# Tuning an antibody Fv against an ArsR family regulator

Target, a bacterial ArsR family transcriptional regulator: MPDSTDITAQSLQLFLSFARDAPNWSGEPLVCGLGAEGRGNLTQLKRAGLLRTFDYDGDTFVQFTPAGIELAAQHGITLRDTR

Starting antibody Fv: VH: QVQLQQSGPRLVRPSQTLSLTCAISGDSVTKKYERWNWIRQSPSRGLEWLGYTYYDSRWHNDYAVSVKSRITVNPDTSRNQFTLQLNSVTPEDTALYYCARSLLRLKIGYWGQGTLVTVSS VL: QSALTQPASVSGSPGQSITISCTGTSSDIGAYNYVSWYQQHPDKAPKVLLYYVSKRHSGVSSRFSGSKSGNTASLTISGLQAEDQADYHCSSVARDSGYVFGGGTKLTVL

Here is the predicted structure of the unmutated complex.
């Protein structure tokens, strides 16, 4: 069965790091400092429909989806809907 | 291209209120992700961040502890500018004042030309 | 006075590498990766070189690099050139506040 929440532990840890950082970015945290593994984890999160990325002024940022907001809430983190 | 144009030099007496204006061209004071800062520089203190304003669903402000009781930073959307008001100035407030645009708290990428403010009787 | 400590001056010869330190506390540099470096030539406004510890602002030469360890951030300028002679300022986000700045470092190119 699909599986939009079927992500590795490493991808979940990356997701939670973005969610915890979101208040510092008005809800849309910076993507920075990822190595090859981190970029793969980010791709899994995007494919799972938990977040998407966008570029602004030469930097890349995260926007959470409704599924991502729900996942963060399951871990005690309240995210604002910035869409 | 974004430009920040500041008001000209000021001579202010102690106890009076300092008011400075920063006009924005090539951008909007309500632009998402941008924060509108005041920063001052003096030989004795170096650079000193004073505060910012920004729009994110509503207007937000934050100010440096050292001036928090005396400072206000206000946007003016109709003129596309923002202002600094610093009350009860003393000679310690003498400095070159910059307005600046920052990308959130990430970097301060655009600076005005500076306004020299002298506080003396 | 300044929340972050920088050496008052450093010097180097053309072609050398130099490093400028910026030491803060566990409430600023130690807590966040929001460290920036600014170059300021005489009578000019500062301009951003690096942000987020080590990202270069658009158009900034790869001769400028940054790092941090613990409560200390560092700016390294390799292949020193005459036009690098300027003041250099570090900044960080601080807990409970906006930005704090270092006292500045005057770089002289001999």
């Amino acid at each position: 069965m699909p599986d939009s929440t079927d992500i590795t532990a490493q991808s979940l840890q990356l997701f939670l790091s973005f969610a915890r950082d979101a208040p510092n970015w008005s809800g849309e945290p910076l993507v920075c400092g990822l190595g090859a593994e981190g970029r793969g984890n980010l791709t899994q999160l995007k494919r799972a429909g938990l977040l998407r990325t966008f570029d602004y002024d030469g930097d890349t940022f995260v926007q959470f989806t409704p599924a991502g907001i729900e996942l963060a809430a399951q871990h005690g983190i309240t995210l604002r809907d910035t869409r | 291209q974004v430009q920040l144009q500041q008001s000209g030099p000021r001579l202010v007496r102690p106890s009076q209120t300092l008011s400075l204006t920063c006009a924005i061209s090539g951008d909007s004071v309500t632009k998402k992700y941008e924060r509108w800062n005041w920063i001052r520089q003096s030989p004795s203190r170096g650079l000193e961040w004073l505060g910012y304003t920004y729009y994110d669903s509503r207007w937000h402000n934050d100010y440096a502890v050292s001036v928090k009781s005396r400072i206000t930073v206000n946007p003016d959307t109709s003129r596309n500018q923002f202002t600094l008001q610093l009350n009860s100035v003393t000679p310690e407030d003498t400095a070159l004042y910059y307005c600046a645009r920052s990308l959130l708290r990430l970097k301060i990428g655009y600076w005005g030309q500076g306004t020299l403010v002298t506080v003396s009787s | 006075q300044s929340a972050l400590t920088q050496p008052a001056s450093v010097s180097g010869s053309p072609g050398q590498s130099i490093t400028i330190s910026c030491t803060g506390t566990s409430s600023d540099i130690g807590a966040y990766n929001y460290v920036s470096w600014y170059q300021q030539h005489p009578d000019k406004a500062p301009k951003v070189l690096l942000y987020y510890v080590s990202k270069r602002h658009s158009g900034v030469s790869s001769r400028f690099s940054g790092s941090k360890s613990g409560n200390t951030a560092s700016l390294t300028i390799s292949g020193l050139q005459a036009e690098d002679q300027a003041d250099y300022h570090c900044s960080s986000v601080a807990r409970d506040s906006g930005y704090v700045f270092g006292g500045g470092t005057k770089l002289t190119v001999l």

The site centres on a target loop carrying D21, N24, W25 and E28, next to the aromatic residues F54, Y56 and F61 and the acidic D57 and D59. Binder residues are marked HC (heavy chain) or LC (light chain), and unmarked residues belong to the target. Numbering is sequential along each chain. All structures and binding effects here are computed, not measured.

## Round 1

HC L106→R + LC Y52→Q is predicted to make the binder hold the target less well, so the starting Fv remains the working design. HC L106 in CDR-H3 rests against W25, and LC Y52 in CDR-L2 covers L30 and C32. The variant cannot be placed reliably, but polar replacements plausibly suit these hydrophobic partners poorly.

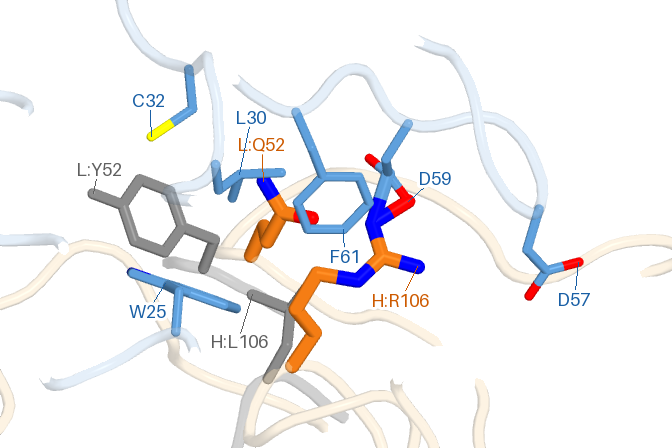
HC L106→R + LC Y52→Q near W25, L30 and C32, with old side chains gray, new ones orange and target residues blue. Here and below, any dashes link polar atoms that lie close in one sampled model; the discussion ignores those that don't recur across predictions.

## Round 2

The modelled interaction between the target and the HC E34→M + HC L103→F variant suffers. Both original residues engage Y56, the glutamate by a hydrogen bond and the leucine by packing. No dependable complex emerges, though methionine would be a poor substitute in that bond.

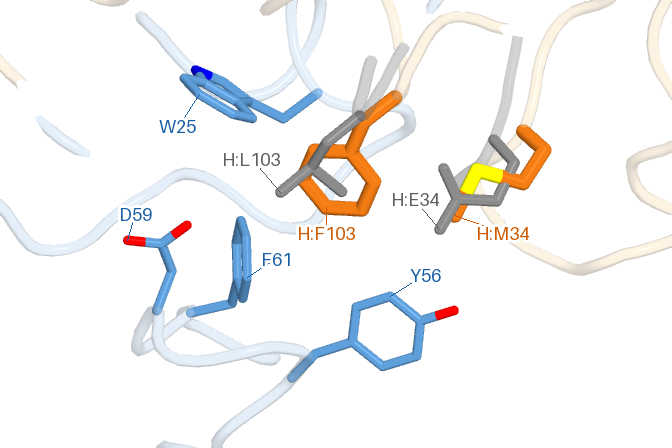
HC E34→M + HC L103→F near W25, Y56 and F61.

## Round 3

With HC R35→L + LC Y34→L, predicted binding weakens. HC R35 only grazes S26, whereas LC Y34 in CDR-L1 hydrogen-bonds to D21 and W25 and lies against N24 and W25. The variant's placement is uncertain, but leucine lacks both the ring and the hydroxyl of that tyrosine.

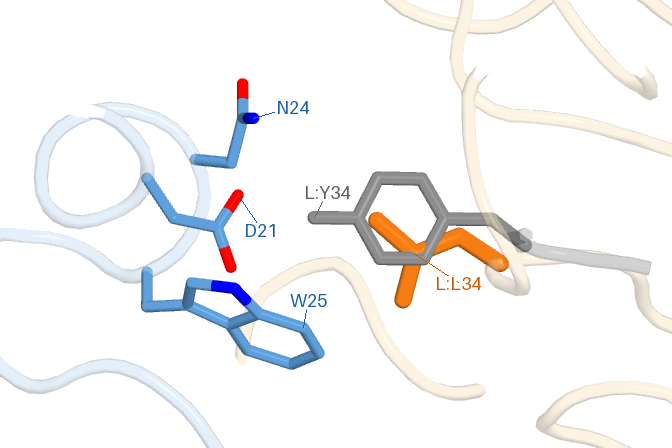
LC Y34→L near D21, N24 and W25.

## Round 4

Provided HC L106→G is present, the binder's hold is expected to tighten, and this becomes the working design. Glycine gives up most of the leucine's contact with W25, and HC Y33 stops packing against E28. In exchange, HC L103 reaches F61, HC R105 meets N24 and HC R35 hydrogen-bonds to S26. Less bulk or a freer backbone may let CDR-H3 settle better.

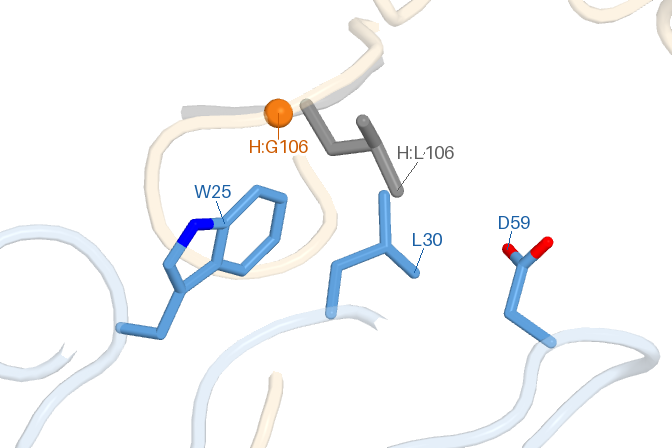
HC L106→G near W25, L30 and D59.

## Round 5

If HC R105→S + LC Y32→R is introduced, computed binding improves, and both mutations are kept. The Fv shifts: HC R105 had bonded to N24, while HC S105 sits against F61. LC R32 in CDR-L1 adds hydrogen bonds to N24, including its backbone, where tyrosine only packed. HC L103 gains D57 and HC L104 gains F54. The light chain seems to take over N24, freeing CDR-H3 for the aromatic patch.

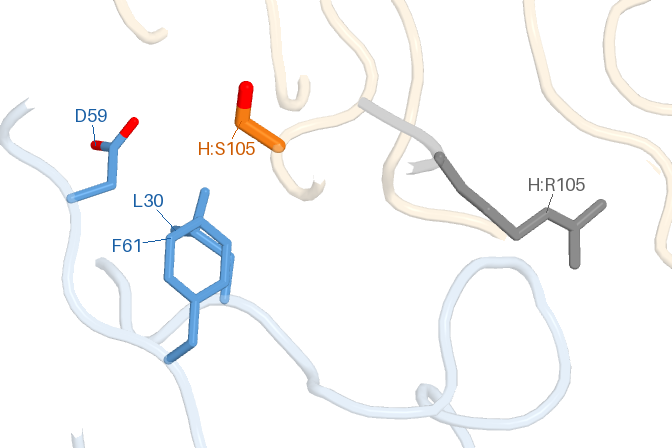
HC R105→S near L30, D59 and F61, with the old binder laid onto the new pose.

## Round 6

HC R35→Y + LC G98→R makes the Fv a better predicted binder, and both join the working design. HC Y35 in CDR-H1 lies against W25, which arginine only brushed, and HC Y33 regains E28. LC R98 in CDR-L3 finds no lasting partner, whereas glycine skimmed W25. Aromatic packing is a likely explanation, but the mutations are not tested separately.

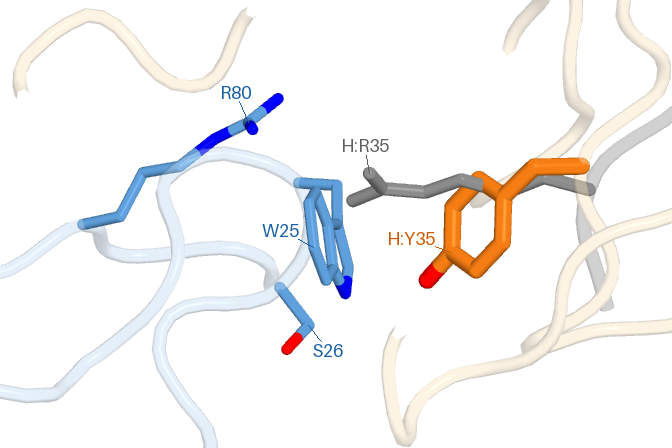
HC R35→Y near W25, S26 and R80.

## Round 7

For the HC D56→K + HC S105→L variant, the computed interaction suffers badly. HC K56 in CDR-H2 reaches R83, where aspartate hardly met T82, but HC L105 leaves F61. The Fv moves, and W25 loses both HC Y35 and its hydrogen bond from the HC L104 backbone. The new contacts apparently cannot compensate.

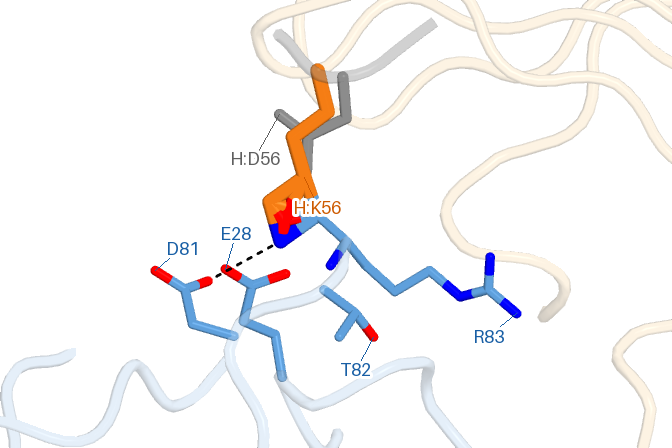
HC D56→K near E28, T82 and R83.

## Round 8

With LC Y51→D + LC S97→F, predicted binding weakens sharply. The framework residue LC Y51 hydrogen-bonds to D59, and LC S97 in CDR-L3 does so to N24. No trustworthy pose results, but aspartate would face a like charge, and the phenylalanine side chain cannot make serine's bonds.

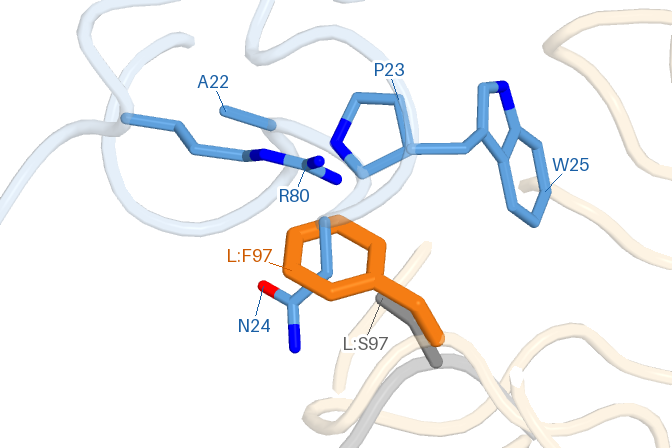
LC S97→F near P23, N24 and W25, with the variant laid onto the earlier pose.

## Round 9

Once HC Y33→K + HC Y35→L is present, the modelled hold loosens greatly. HC K33 trades a hydrogen bond to E28 for a salt bridge and keeps F54, but drops Y56. HC L35 lets go of W25, and as the Fv shifts, HC L104 loses F54, F61 and its bond to W25. The charge pair does not appear to repay the lost packing.

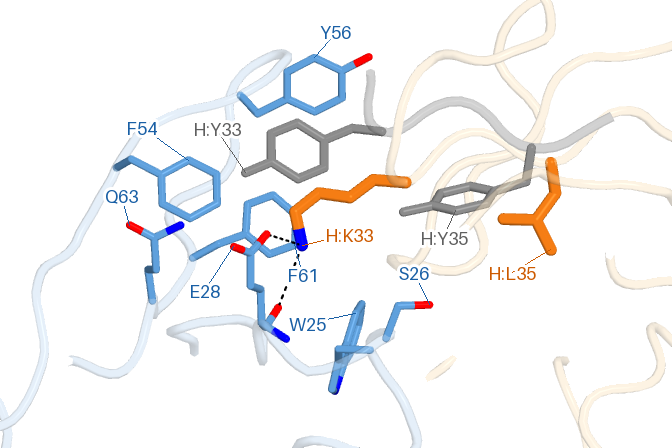
HC Y33→K + HC Y35→L near W25, E28, F54 and Y56.

## Round 10

If HC Y35→F + LC Y52→D is introduced, binding is expected to fall steeply. The variant has no reliable placement. Phenylalanine retains a ring that could meet W25, so suspicion falls on replacing LC Y52, which bonds to D21 and covers L30 and C32. Aspartate there could repel D21.

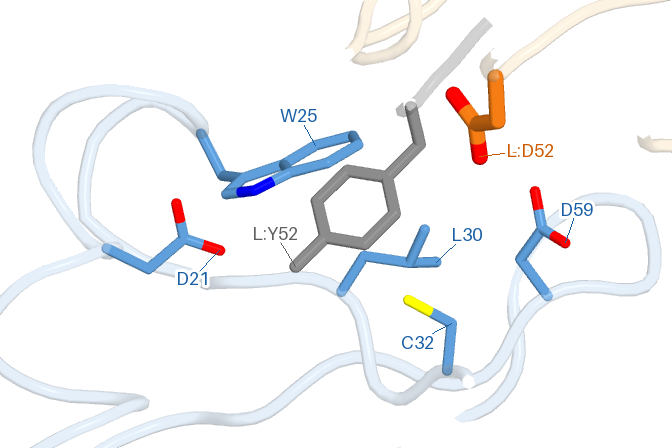
LC Y52→D near D21, L30 and C32.

## Round 11

LC Y34→F + LC Y52→F makes predicted binding far worse. Both rings still touch the target, but LC F34 loses the hydrogen bond to the L30 backbone and LC F52 the one to D21. The HC L104 bond to W25 also goes. Since only hydroxyls are removed, at least one of them probably matters.

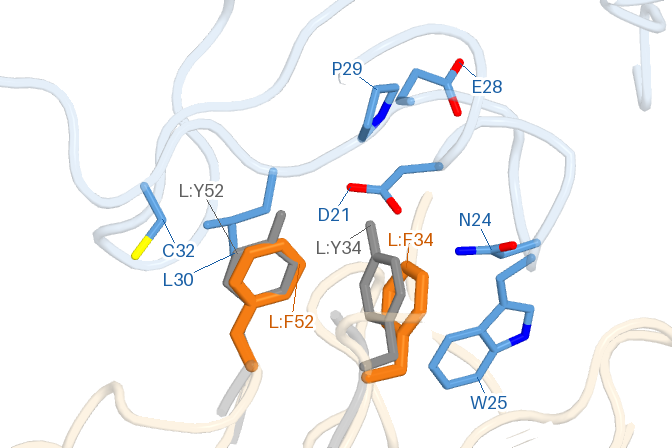
LC Y34→F + LC Y52→F near D21, W25, L30 and C32.

## Round 12

The predicted interaction between the target and the HC S57→G variant suffers. Neither residue at this CDR-H2 position has a stable target partner, so direct contacts do not explain the result. The effect may be indirect, as HC L104 loses its bond to W25 and LC R32 slips from D21 and A22.

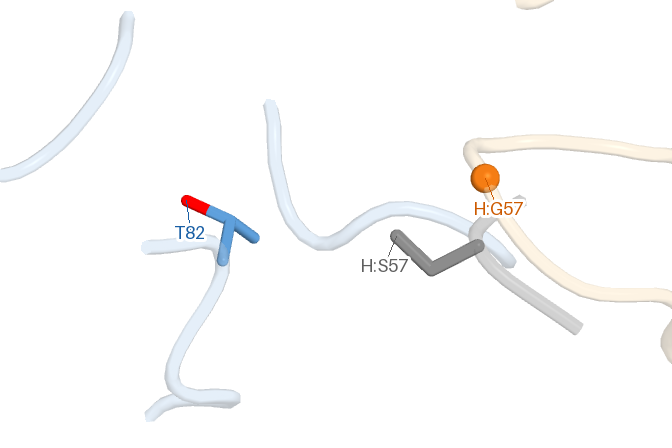
HC S57→G, shown with T82.

## Round 13

With LC R32→G + LC D96→N, computed binding weakens. LC R32 leans on D21 and bonds to N24 and the A22 backbone, while glycine scarcely reaches this loop. LC N96 loses only a faint touch on N24, making the missing arginine the likelier cause.

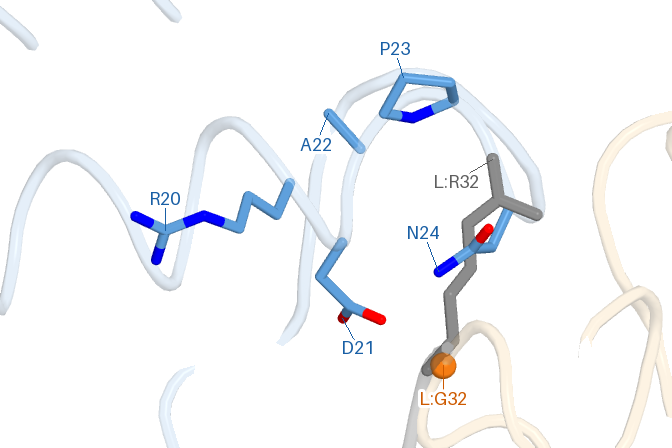
LC R32→G near D21, A22 and N24.

## Round 14

When HC E34→R + HC Y35→T is present, the expected hold loosens markedly. Arginine still bonds to Y56 and threonine still meets W25, so the direct partners explain little. Elsewhere, HC Y33 releases E28 and HC L104 loses its bond to W25. The charge reversal or the missing ring may unsettle neighbouring residues.

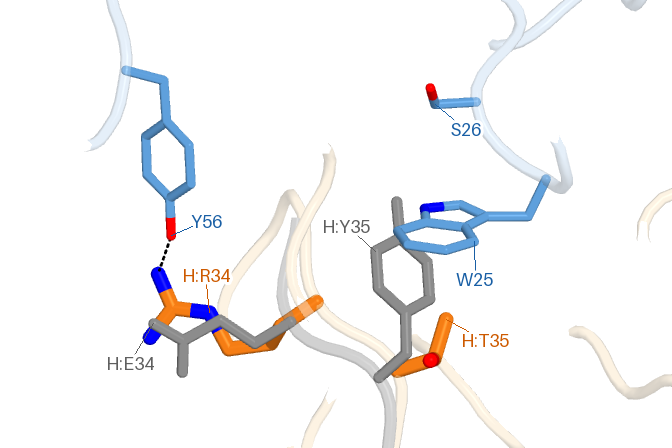
HC E34→R + HC Y35→T near W25, S26 and Y56.

## Round 15

If HC S105→G + LC Y34→F is introduced, modelled binding becomes much weaker. HC G105 abandons F61, and LC F34 again loses D21, P23 and the L30 backbone bond. The Fv shifts, stripping HC Y35 and the HC L104 bond from W25. Together with round 11, this points toward the LC Y34 hydroxyl without isolating it.

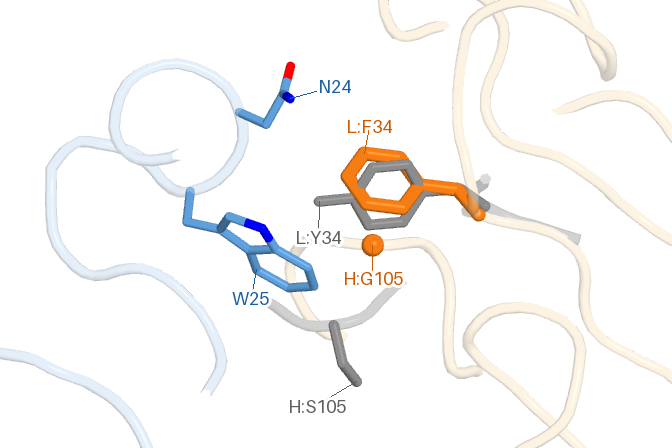
HC S105→G + LC Y34→F near N24 and W25, with the old binder laid onto the new pose.

## Round 16

HC Y35→F + LC R98→G is predicted to make the Fv bind better, and it replaces the working design from round 6. HC F35 keeps the packing against W25, and the restored LC G98 brushes that residue where arginine had no steady partner. HC Y52 now packs against W25, HC Y54 bonds to its backbone and LC Y34 bonds to D21, although HC Y33 loses E28. A snugger fit around W25 may explain the gain, which also supports blaming LC Y52→D in round 10.

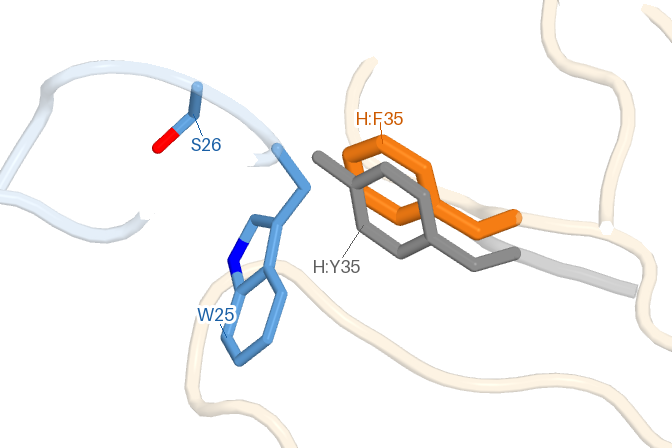
HC Y35→F near W25 and S26.

## The final design and what the target favors

The best design carries HC R35→F + HC R105→S + HC L106→G + LC Y32→R and is predicted to bind far better than the starting Fv, with a confidently modelled interface.

Final sequence: VH: QVQLQQSGPRLVRPSQTLSLTCAISGDSVTKKYEFWNWIRQSPSRGLEWLGYTYYDSRWHNDYAVSVKSRITVNPDTSRNQFTLQLNSVTPEDTALYYCARSLLSGKIGYWGQGTLVTVSS VL: QSALTQPASVSGSPGQSITISCTGTSSDIGARNYVSWYQQHPDKAPKVLLYYVSKRHSGVSSRFSGSKSGNTASLTISGLQAEDQADYHCSSVARDSGYVFGGGTKLTVL

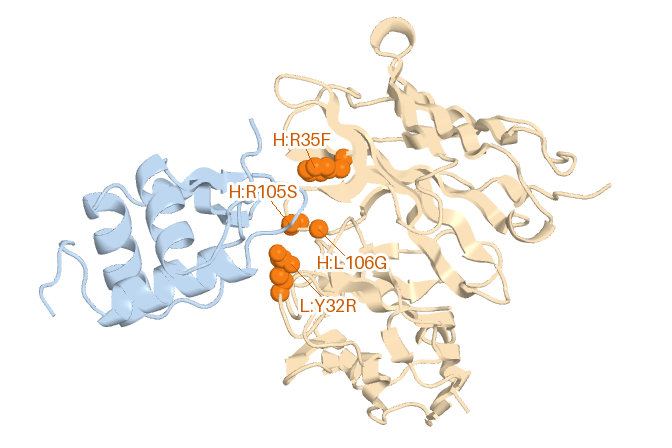
The whole final complex, with the target pale blue, the binder pale orange and side chains that differ from the start as orange spheres.

The predictions favor an aromatic enclosure for W25, built from HC F35, HC Y52, LC Y34 and LC Y99 with help from LC V93. They also favor the HC L104 backbone bond to W25, which many weaker variants lose. In CDR-H3, they prefer the small HC S105 and HC G106 beside a hydrophobic HC L104 on F54 and F61. HC Y33 and HC E34 hold Y56, while contact with E28 appears dispensable.

On the light chain, the models favor tyrosines that both pack and hydrogen-bond: LC Y34 and LC Y52 at D21 and L30, and LC Y51 at D59. Basic side chains suit the acidic residues, with LC R32 against D21, LC K55 at D59 and HC K107 at D57. The predictions argue against placing acids opposite D21 or D59, stripping hydroxyls from LC Y34 and LC Y52 together, or trading the rings around W25 for aliphatic or small polar side chains.